Substitutions in an antibody Fv directed at a viral glutaredoxin

The target is a glutaredoxin from Atlauavirus, and the sequence shown may be one domain of it: MYTLYSKLNCSHCKAIENVFDLKNIPYTKKTLGLDFTKVEFMEQFGRTTFPRVVSNEGVVLGGASETVKILKEQGIL
The binder is an antibody Fv, numbered sequentially along each chain as written, with this starting sequence: VH: EVQLVQSGAELKKPGESLKISCKASGYSSDKALNVWVRQMPGEGLEWMGSILQRFDVDRYSLSFEGRVTFSVDKSTTTAYLQWSSLKVSDSAIYYCARQAYDSDDVPTVDPWGQGTLVTVSS VL: DIVMTQSPSSLSASVGDRVTITCRASQSIGDKLNWYQQKPGKAPKVLIYAASKLQSGIPSRFSGSGSGSHFTLTISSLQPEDFATYYCQEFSLSSDHTFGQGTKVEIK

Structure prediction before any mutation:
């Protein structure tokens, strides 16, 4: 359902992965250098940090903290 | 070295509330899950659920959902297990444990607290 | 829902014996299985993680093997301090992290 844009050695990325796993929320993980380049990331999201979470509808939820907040407000968490 | 220190043994009556604690020392626990495990007298280990302290996100085993509440106090690095109304069948040892998620590719549950004996009798 | 079944439920062995304990999962769990030792009156302690990796500080007489749905814990030469109950635990994706029912090892 969600797409997680991540990088190696990223504690915020691991944190949101654990949230999704804990609550059985389906997601696909994409990893910098394996699934996309830094240039592609900047073209899609602008100058920003990891992670970025995108819904199946293409809505950017934000990073780990922003995503958790949104999903709690929606009753999904 | 990381240690989990649990609150002391409890002797309670049915219908009473109870909140037991699990305090982490020697590190910040915001990069780990707190895991709760029940062991009834003479029985094996039962996974009750876990709580991810960083975001206050929890999951309960189906057997325990609605029976107990997990919570955390980030300022004291303390996790809590709480009953609103104890039953005699809640008599057991309750362990807390740490499950790291920040750098390992395979989770481990280490360390464990020493356990809190809860005895509920009329 | 993953069911973890250990065998045997208990065994008696002598110091120096080779002891093998098995754990079976009702579905494939890859290598997402840990082994624990619990002595009477004590908290459990991790021995093996990821099916076969020895935890730091654990004696090399303990080893784990297997993947998928069949796993073994082996104690190559049983010592008096190995009297304990042993548990497996699965870490399957998105499910409860179920323990096996335990195997009690008694020293003759």
């Amino acid at each position: 359902m969600y797409t997680l844009y991540s990088k190696l050695n990223c504690s915020h990325c691991k944190a949101i992965e654990n949230v999704f796993d804990l609550k059985n929320i389906p997601y696909t993980k994409k990893t910098l250098g394996l699934d996309f380049t830094k240039v592609e990331f900047m073209e899609q999201f602008g100058r920003t940090t990891f992670p970025r979470v995108v819904s199946n509808e293409g809505v950017v939820l934000g990073g780990a903290s922003e995503t958790v907040k949104i999903l709690k407000e929606q009753g999904i968490l | 070295e990381v240690q989990l220190v649990q609150s002391g043994a409890e002797l309670k009556k049915p219908g009473e509330s109870l909140k037991i604690s699990c305090k982490a020392s020697g590190y910040s626990s915001d990069k780990a899950l707190n895991v709760w495990v029940r062991q009834m007298p003479g029985e094996g280990l039962e996974w009750m659920g876990s709580i991810l302290q960083r975001f206050d996100v929890d999951r309960y085993s189906l057997s325990f959902e609605g029976r107990v509440t997990f919570s955390v106090d980030k300022s004291t690095t303390t996790a809590y297990l709480q009953w609103s109304s104890l039953k005699v069948s809640d008599s057991a040892i309750y362990y807390c444990a740490r499950q790291a998620y920040d750098s390992d590719d395979v989770p481990t549950v280490d360390p464990w607290g020493q356990g809190t004996l809860v005895t509920v009798s009329s | 829902d993953i069911v973890m079944t250990q065998s045997p439920s208990s065994l008696s062995a002598s110091v120096g014996d080779r002891v093998t304990i098995t754990c079976r999962a009702s579905q494939s769990i890859g290598d997402k299985l840990n082994w624990y030792q619990q002595k009477p009156g004590k908290a459990p302690k991790v021995l093996i993680y990821a099916a076969s990796k020895l935890q730091s500080g654990i004696p090399s007489r303990f080893s784990g093997s297997g993947s998928g749905s069949h796993f073994t814990l082996t104690i190559s030469s049983l010592q008096p301090e190995d009297f304990a109950t042993y548990y497996c635990q699965e870490f399957s994706l998105s499910s409860d992290h179920t323990f096996g029912q335990g195997t009690k090892v008694e020293i003759k």
The structures and the effects on binding described here all come from a structure prediction model; they are presumably reasonable guesses, and none was measured.

The first step was a single heavy-chain substitution, Arg59→Tyr. When it was introduced, the complex with the target was predicted to be far weaker, so the template stayed as it was. Arg59 lies in CDR-H2, where its side chain hydrogen-bonded to the backbone of the target's Leu22 and also packed against that residue. Tyr59 could not be placed with confidence. A likely reason is that tyrosine, with a different shape and no positive charge, could not replace the arginine's polar contact.

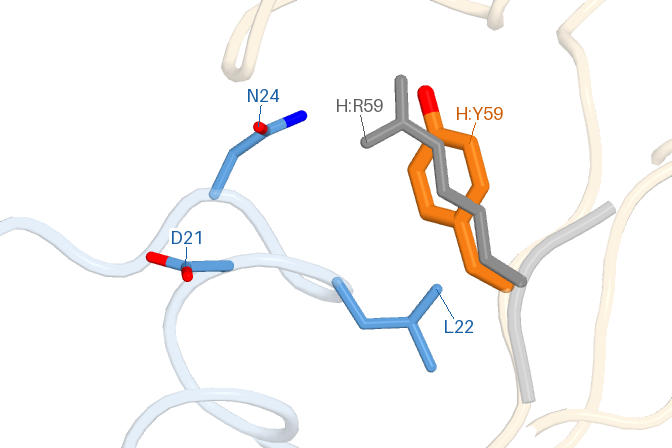
Heavy-chain Arg59→Tyr, with the old side chain in gray, the new one in orange and the target's Asp21, Leu22 and Asn24 in blue. In every panel, a dashed line is a polar contact in that particular model; the text follows the consensus of the predictions, so the two can differ.

The second step made four heavy-chain substitutions together: Leu33→Met, Arg54→Met, Val57→Met and Tyr101→Thr. With all four swapped in, the binder was expected to end up a weaker one, and none was kept. In the template, Leu33 of CDR-H1 packed on the target's Leu22. In CDR-H2, Arg54 hydrogen-bonded to His12 and packed on His12 and Ala15, while Val57 lay against Val19 and Lys23. Tyr101 of CDR-H3 packed on Lys14 and Asn18. The model gave no reliable position for any of the replacements. Methionine cannot supply the charge or hydrogen bonds of Arg54, which may have contributed, but the four changes cannot be separated.

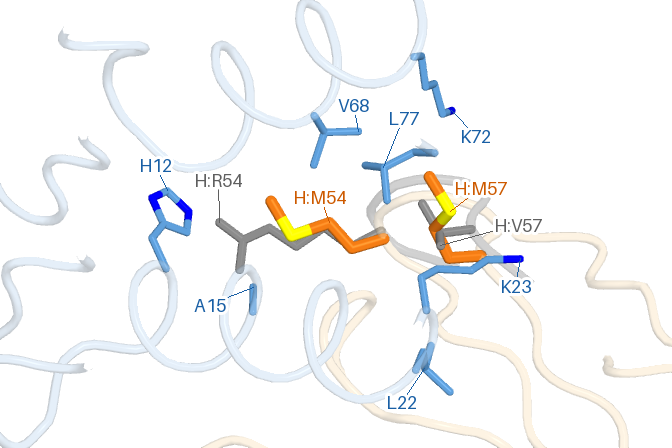
Heavy-chain Val57→Met and Arg54→Met, shown with target residues including His12, Ala15, Leu22 and Lys23.

The third step paired heavy-chain Arg59→Tyr with heavy-chain Asp102→Gln. The takeaway for this pair was that binding was predicted to deteriorate, and the template was retained. Arg59 again stood to lose its hydrogen bond to the backbone of Leu22 and its packing there. Asp102, in CDR-H3, had made only slight contact with the target's Lys14. Neither new side chain was placed reliably. The loss of the arginine is the likelier cause, since it had the more substantial contacts, although the pair alone does not prove it.

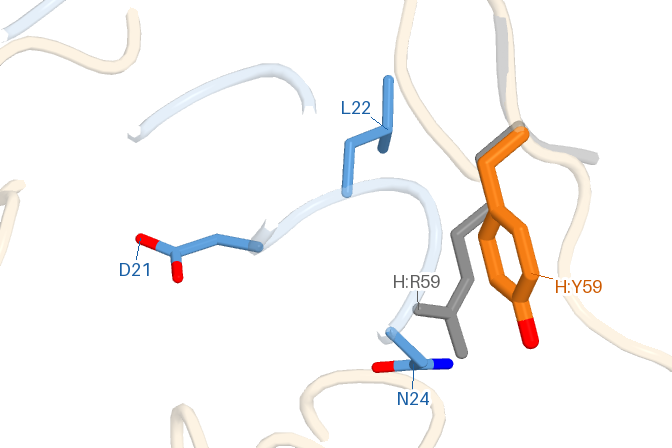
Heavy-chain Arg59→Tyr as modelled in the paired variant, near the target's Asp21, Leu22 and Asn24.

The fourth step moved to the light chain, with Ser94→Arg and His97→Gln, both in CDR-L3. Binding-wise, this variant was predicted to be improved, and both substitutions were carried forward in a new template. Ser94 had only grazed the target's Asn24. Arg94 packed on Asp21 and Asn24 and formed a salt bridge with Asp21. Light-chain Leu93, itself unchanged, now packed on Asn18 and Leu22. Position 97 had no steady contact with the target before or after. The gain probably owed much to the pairing of opposite charges at Arg94 and Asp21, but the two substitutions arrived together and a contribution from Gln97 cannot be excluded.

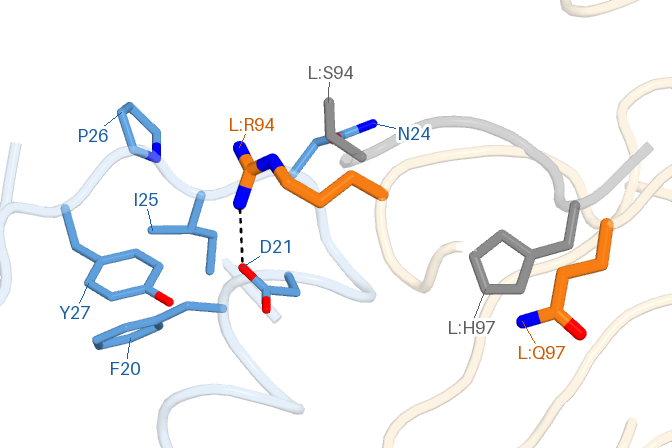
Light-chain Ser94→Arg and His97→Gln, with target residues including Asp21, Asn24 and Ile25.

The fifth step was heavy-chain Tyr101→Leu. With this substitution adopted, the target was expected to be held more tightly, and Leu101 joined the template. In CDR-H3, Tyr101 had packed on the target's Asn18. Leu101 kept that packing, and its backbone also hydrogen-bonded to Asn18. Nearby, the backbone of heavy-chain Ser103 gained a hydrogen bond to Lys14. One plausible reading is that the smaller leucine side chain let the loop settle closer to the target.

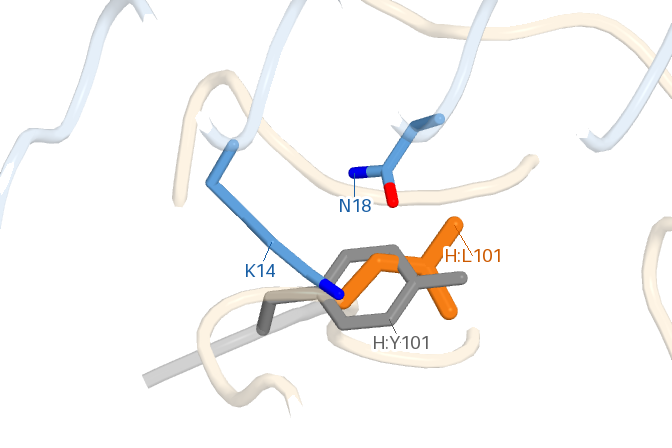
Heavy-chain Tyr101→Leu beside the target's Lys14 and Asn18.

The sixth step returned to the light chain with Arg94→Glu. When it was introduced, the complex was predicted to be far weaker, and Arg94 was kept. In the current template, that arginine packed on the target's Asp21 and Asn24, formed the salt bridge with Asp21, and hydrogen-bonded to Asn24 and to the backbone of Ile25. Glu94 had no dependable placement. The substitution reversed the charge opposite an acidic residue, so repulsion from Asp21 is a reasonable explanation.

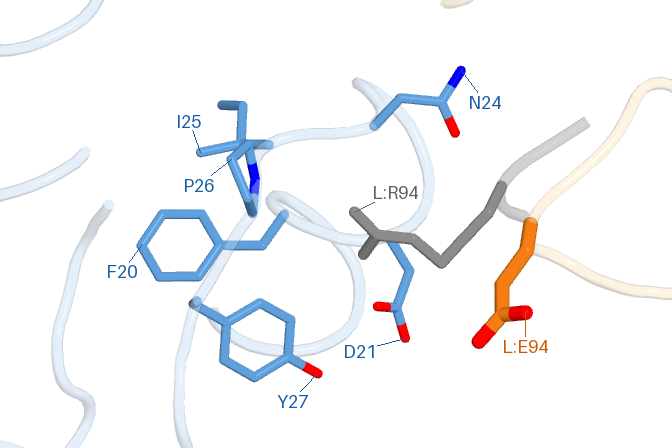
Light-chain Arg94→Glu, with target residues including Asp21, Asn24 and Ile25.

The seventh step was light-chain Lys53→Arg, in CDR-L2. Swapped in, it left a binder predicted to perform about the same as the template, which was left unchanged. Neither Lys53 nor Arg53 made a steady contact with the target. The substitution also preserved the positive charge, so a neutral result is unsurprising.

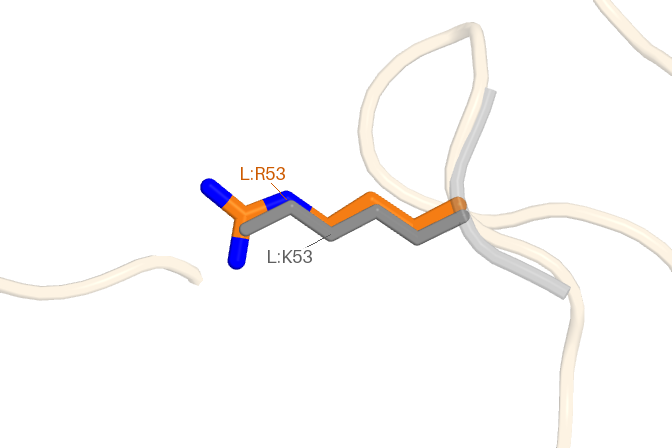
Light-chain Lys53→Arg, with no target residue close enough to be drawn.

The eighth step combined heavy-chain Val57→Met, Leu101→Asn and Asp102→Ser with light-chain Arg94→Asn. The takeaway for the group was a large predicted loss of binding, and all four were dropped. Val57 had packed on the target's Val19, Lys23 and Leu77. Leu101 had packed on Asn18 and bonded to it through its backbone, Asp102 had made slight contact with Lys14, and Arg94 had held Asp21, Asn24 and Ile25. No replacement was modelled with confidence. Asparagine at light-chain position 94 cannot form the salt bridge to Asp21, which probably hurt, but the share of each substitution is unknown.

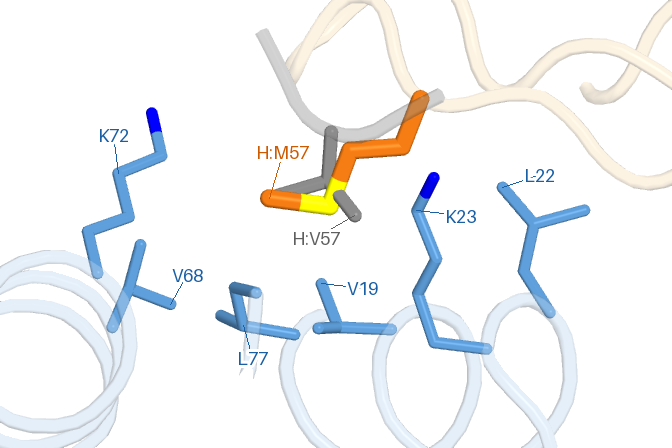
Heavy-chain Val57→Met, with target residues including Val19, Leu22, Lys23 and Leu77.

The ninth step joined heavy-chain Arg54→Thr, Asp102→Lys and Asp104→Gln to light-chain Arg94→Trp. Binding-wise, the variant was predicted to be severely impaired, and the template stood. Thr54 only brushed Ala15 and lacked the hydrogen bond Arg54 had made to His12. Lys102 did gain packing and a salt bridge with the target's Glu17, though it also sat near the like-charged Lys29. Gln104 had no steady contact, whereas Asp104 had formed salt bridges with Lys14 and Lys29, despite lying close to Glu17. Trp94 merely skimmed Asp21 and Asn24. Elsewhere in the heavy chain, Lys31 no longer packed on Lys14, and the backbone hydrogen bonds from Leu101 to Asn18 and from Ser103 to Lys14 disappeared. The new salt bridge evidently did not offset the combined losses, perhaps because several charged contacts went at once.

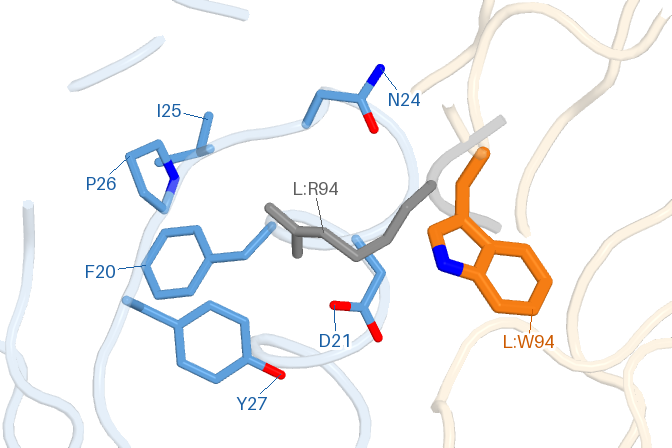
Light-chain Arg94→Trp, with target residues including Asp21, Asn24 and Ile25.

The tenth step paired heavy-chain Asp56→Asn with light-chain Leu93→Asn. With both adopted, the target was expected to be held more weakly, and neither was kept. In CDR-H2, Asp56 and Asn56 alike made only marginal contact with the target's Lys72. In CDR-L3, Leu93 had packed on Asn18, Asp21 and Leu22, while Asn93 made only slight contact with Asn24. The neighbouring Arg94 lost its hydrogen bond to Asn24 and its packing there, and heavy-chain Ser103 lost its backbone hydrogen bond to Lys14. Replacing a nonpolar side chain with a polar one at position 93 probably mattered most, though the pair was not separated.

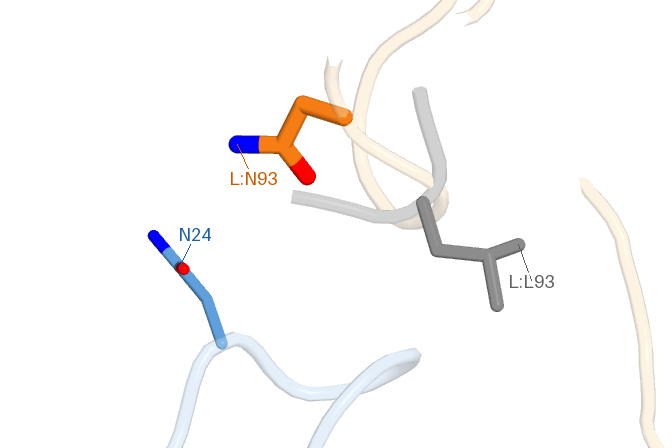
Light-chain Leu93→Asn near the target's Asn24, with the old binder laid onto the new pose.

The eleventh step was heavy-chain Leu52→Ile, in CDR-H2. When it was introduced, the complex was predicted to be no different to any meaningful degree, and Leu52 stayed in the template. Both side chains packed on the target's Asn18, Val19 and Leu22. The backbone of Asp56 gained a hydrogen bond to Lys72, but Lys31 lost its packing on Lys14, Phe55 its packing on Ala64, and Ser103 its backbone hydrogen bond to Lys14. Leucine and isoleucine are similar in size and greasiness, which fits the neutral result.

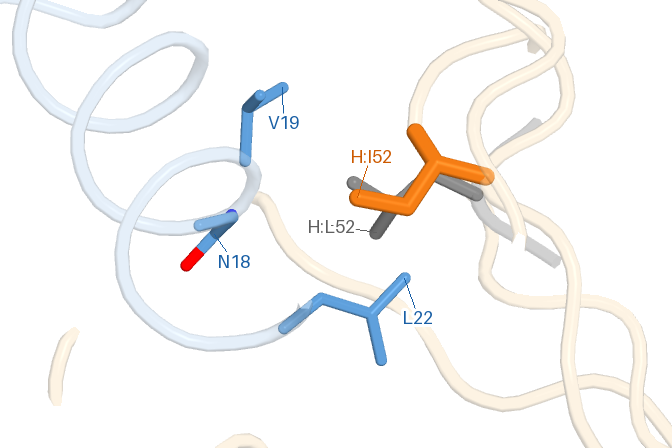
Heavy-chain Leu52→Ile against the target's Asn18, Val19 and Leu22.

The twelfth step paired heavy-chain Leu52→Ala with light-chain Arg94→Tyr. Swapped in together, they left what was predicted to be a far weaker binder, and both were rejected. Leu52 had packed on Asn18, Val19 and Leu22, and Arg94 had supplied the salt bridge to Asp21 and the hydrogen bonds to Asn24 and the backbone of Ile25. Neither replacement had a trustworthy position. Alanine is much smaller than leucine and tyrosine lacks arginine's positive charge; either change, or both, could account for the drop.

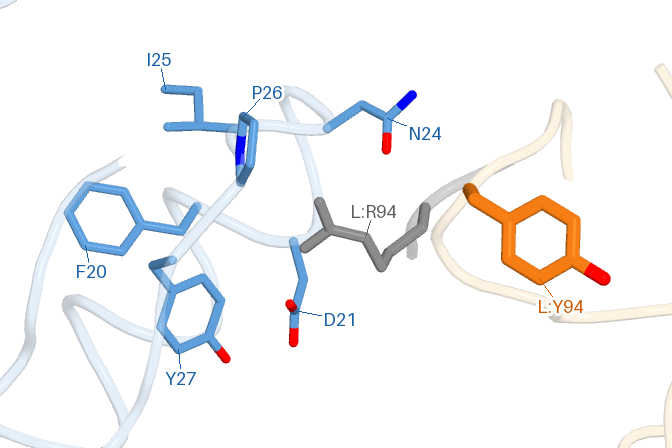
Light-chain Arg94→Tyr laid onto the earlier design's pose, with target residues including Asp21, Asn24 and Ile25.

The thirteenth step combined heavy-chain Arg59→Ser and Ser103→Ile with light-chain Leu93→Ile and Arg94→Glu. The takeaway was again a large predicted deterioration, and the template was unchanged. At stake were Arg59's contacts with Leu22, the backbone hydrogen bond from Ser103 to Lys14, Leu93's packing on Asn18, Asp21 and Leu22, and Arg94's contacts with Asp21, Asn24 and Ile25. The four new residues were all placed without confidence. Glu94 alone had already been predicted to be very damaging, so it probably contributed here; the effects of the other three remain unresolved.

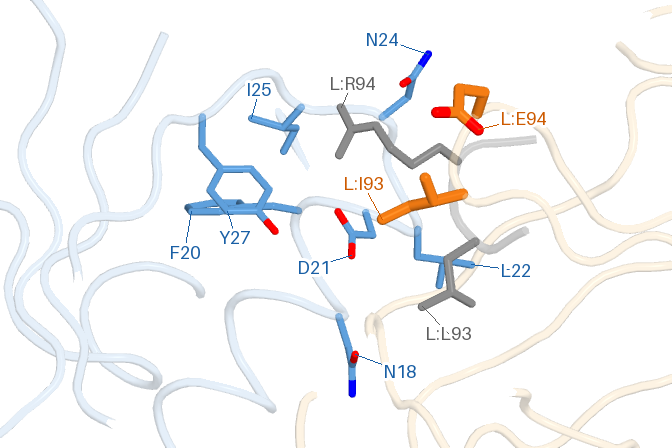
Light-chain Arg94→Glu and Leu93→Ile laid onto the earlier design's pose, with target residues including Asn18, Asp21, Leu22 and Asn24.

The fourteenth step was heavy-chain Asp104→Tyr, in CDR-H3. Binding-wise, the variant was predicted to be essentially unchanged, and Asp104 remained. The aspartate had formed salt bridges with the target's Lys14 and Lys29 while lying near the like-charged Glu17. Tyr104 replaced these with side-chain hydrogen bonds to the backbones of Cys10 and Lys14, a hydrogen bond to Glu17, and packing on Lys14 and Glu17. Lys31 lost its packing on Lys14. One set of contacts seems to have roughly compensated for the other.

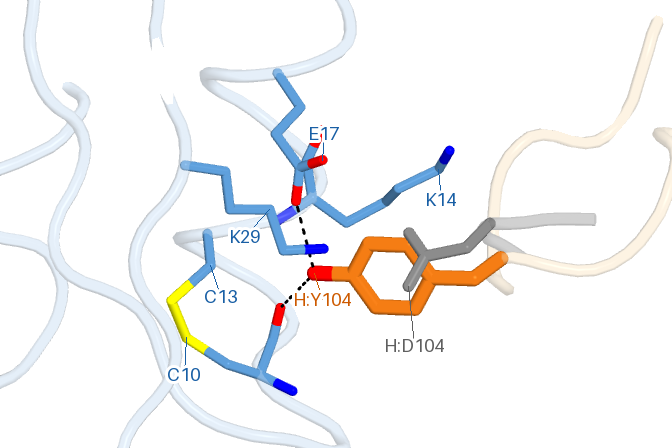
Heavy-chain Asp104→Tyr among the target's Cys10, Lys14, Glu17 and Lys29.

The fifteenth step was heavy-chain Leu101→Lys. With it adopted, the target was expected to be held more weakly, and Leu101 was retained. Leu101 had packed on Asn18 and bonded to it through its backbone, but Lys101 made only slight contact with Lys14 and Asn18. Elsewhere in the heavy chain, Lys31 lost a hydrogen bond to Ser11 and its packing on Lys14, and Leu33 no longer packed on Leu22. Placing a positive charge near the target's own Lys14 was probably unfavorable.

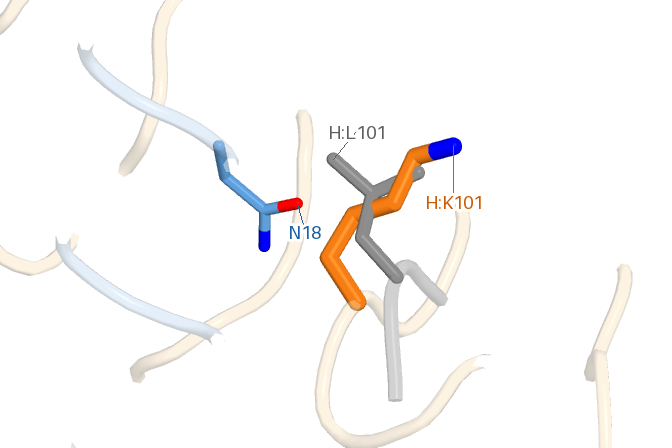
Heavy-chain Leu101→Lys beside the target's Asn18.

The sixteenth step was heavy-chain Asp58→Thr, in CDR-H2. When it was introduced, the complex was predicted to be about as tight as before, and Asp58 stayed. In both versions the contact was a hydrogen bond from the backbone of residue 58 to the target's Lys23. Because the side chain was not the source of that bond, its replacement plausibly cost little.

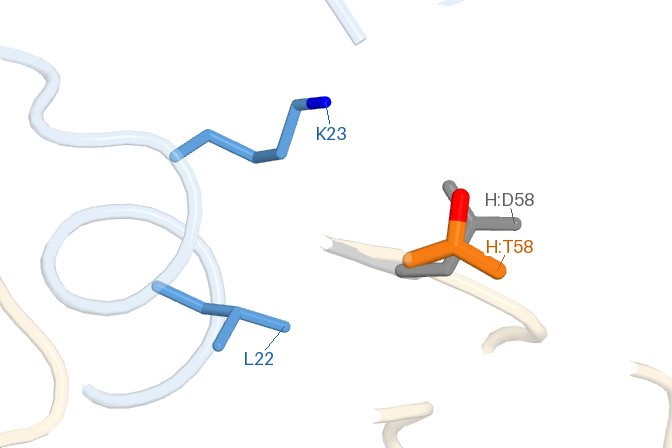
Heavy-chain Asp58→Thr near the target's Leu22 and Lys23.

The seventeenth step made four heavy-chain substitutions: Asn34→Ile, Leu52→Ile, Asp56→Glu and Asp110→Phe. Swapped in together, they gave what was predicted to be a stronger binder, and all four entered the template. Ile52 kept the packing on Asn18, Val19 and Leu22, and the backbone of Glu56 hydrogen-bonded to Lys72, where Asp56 had made only slight contact. Positions 34 and 110, in CDR-H1 and CDR-H3, had no steady contact before or after. Some packing was lost: Lys31 on Lys14, and Phe55 on Ala64 and Ser65. These contacts do not clearly explain the gain, because Leu52→Ile alone had brought a similar backbone bond at position 56 without a predicted improvement. The credit belongs to the group.

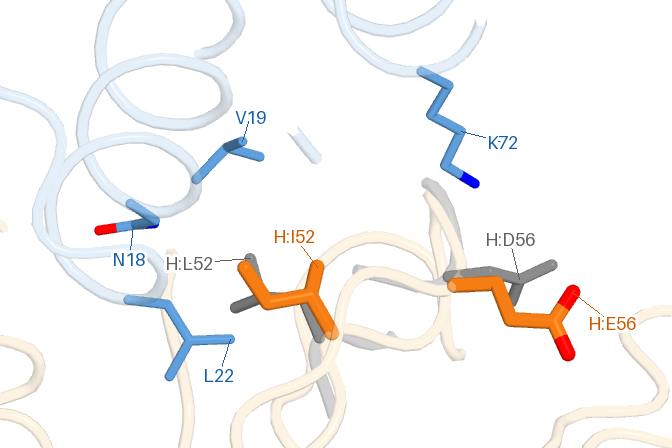
Heavy-chain Leu52→Ile and Asp56→Glu, with the target's Asn18, Val19, Leu22 and Lys72.

That variant was the best design overall, predicted to bind far better than the starting Fv. It carried light-chain Ser94→Arg and His97→Gln, and heavy-chain Tyr101→Leu, Asn34→Ile, Leu52→Ile, Asp56→Glu and Asp110→Phe. Its full sequence is: VH: EVQLVQSGAELKKPGESLKISCKASGYSSDKALIVWVRQMPGEGLEWMGSIIQRFEVDRYSLSFEGRVTFSVDKSTTTAYLQWSSLKVSDSAIYYCARQALDSDDVPTVFPWGQGTLVTVSS VL: DIVMTQSPSSLSASVGDRVTITCRASQSIGDKLNWYQQKPGKAPKVLIYAASKLQSGIPSRFSGSGSGSHFTLTISSLQPEDFATYYCQEFSLRSDQTFGQGTKVEIK

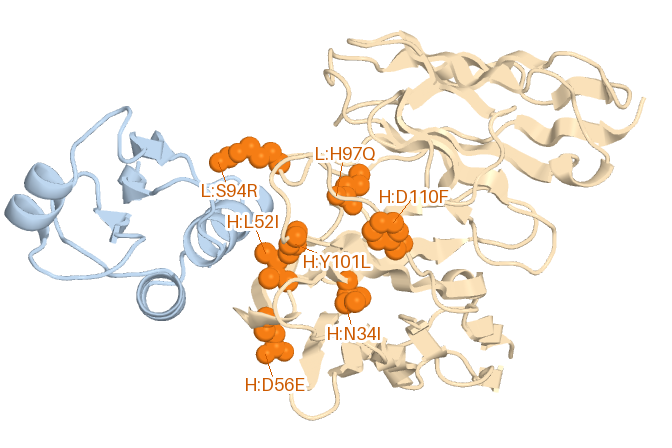
The whole final complex, with the target in pale blue, the binder in pale orange and the side chains that differ from the start as orange spheres.

Taken together, the predictions favor a binder that sets nonpolar side chains against the target's Asn18, Val19 and Leu22 and places a positive charge opposite Asp21. Light-chain position 94 calls for arginine. Glutamate there was predicted to be very harmful on its own, and asparagine, tryptophan and tyrosine appeared only in groups that fared far worse. Heavy-chain position 59 also favors arginine, whose side chain reaches the backbone of Leu22; tyrosine alone was predicted to be costly, and serine was seen only in a failing group.

Heavy-chain position 101 favors leucine over tyrosine or lysine, each compared directly, while threonine and asparagine were tried only in weaker combinations. Position 52 accepts leucine or isoleucine; alanine is doubtful, having been tested only alongside the loss of Arg94. Light-chain Leu93 is best left nonpolar, although asparagine was tested only as part of a pair and isoleucine only in a group. Leu33, Arg54 and Val57 of the heavy chain are sensibly kept for their contacts, but their individual worth was never isolated. Phe55, which packs on Ala15, Val19 and Val68, was never varied.

Other positions appear more forgiving. Heavy-chain position 58 tolerated threonine in place of aspartate, position 104 tolerated tyrosine, and light-chain position 53, away from the target, was indifferent to lysine or arginine. The main things to avoid are negative charge facing Asp21, extra positive charge at heavy-chain position 101 near Lys14, and the loss of Arg59 or Arg94. The benefit of the changes at heavy-chain positions 34, 52, 56 and 110 should be treated as joint until they are tested apart.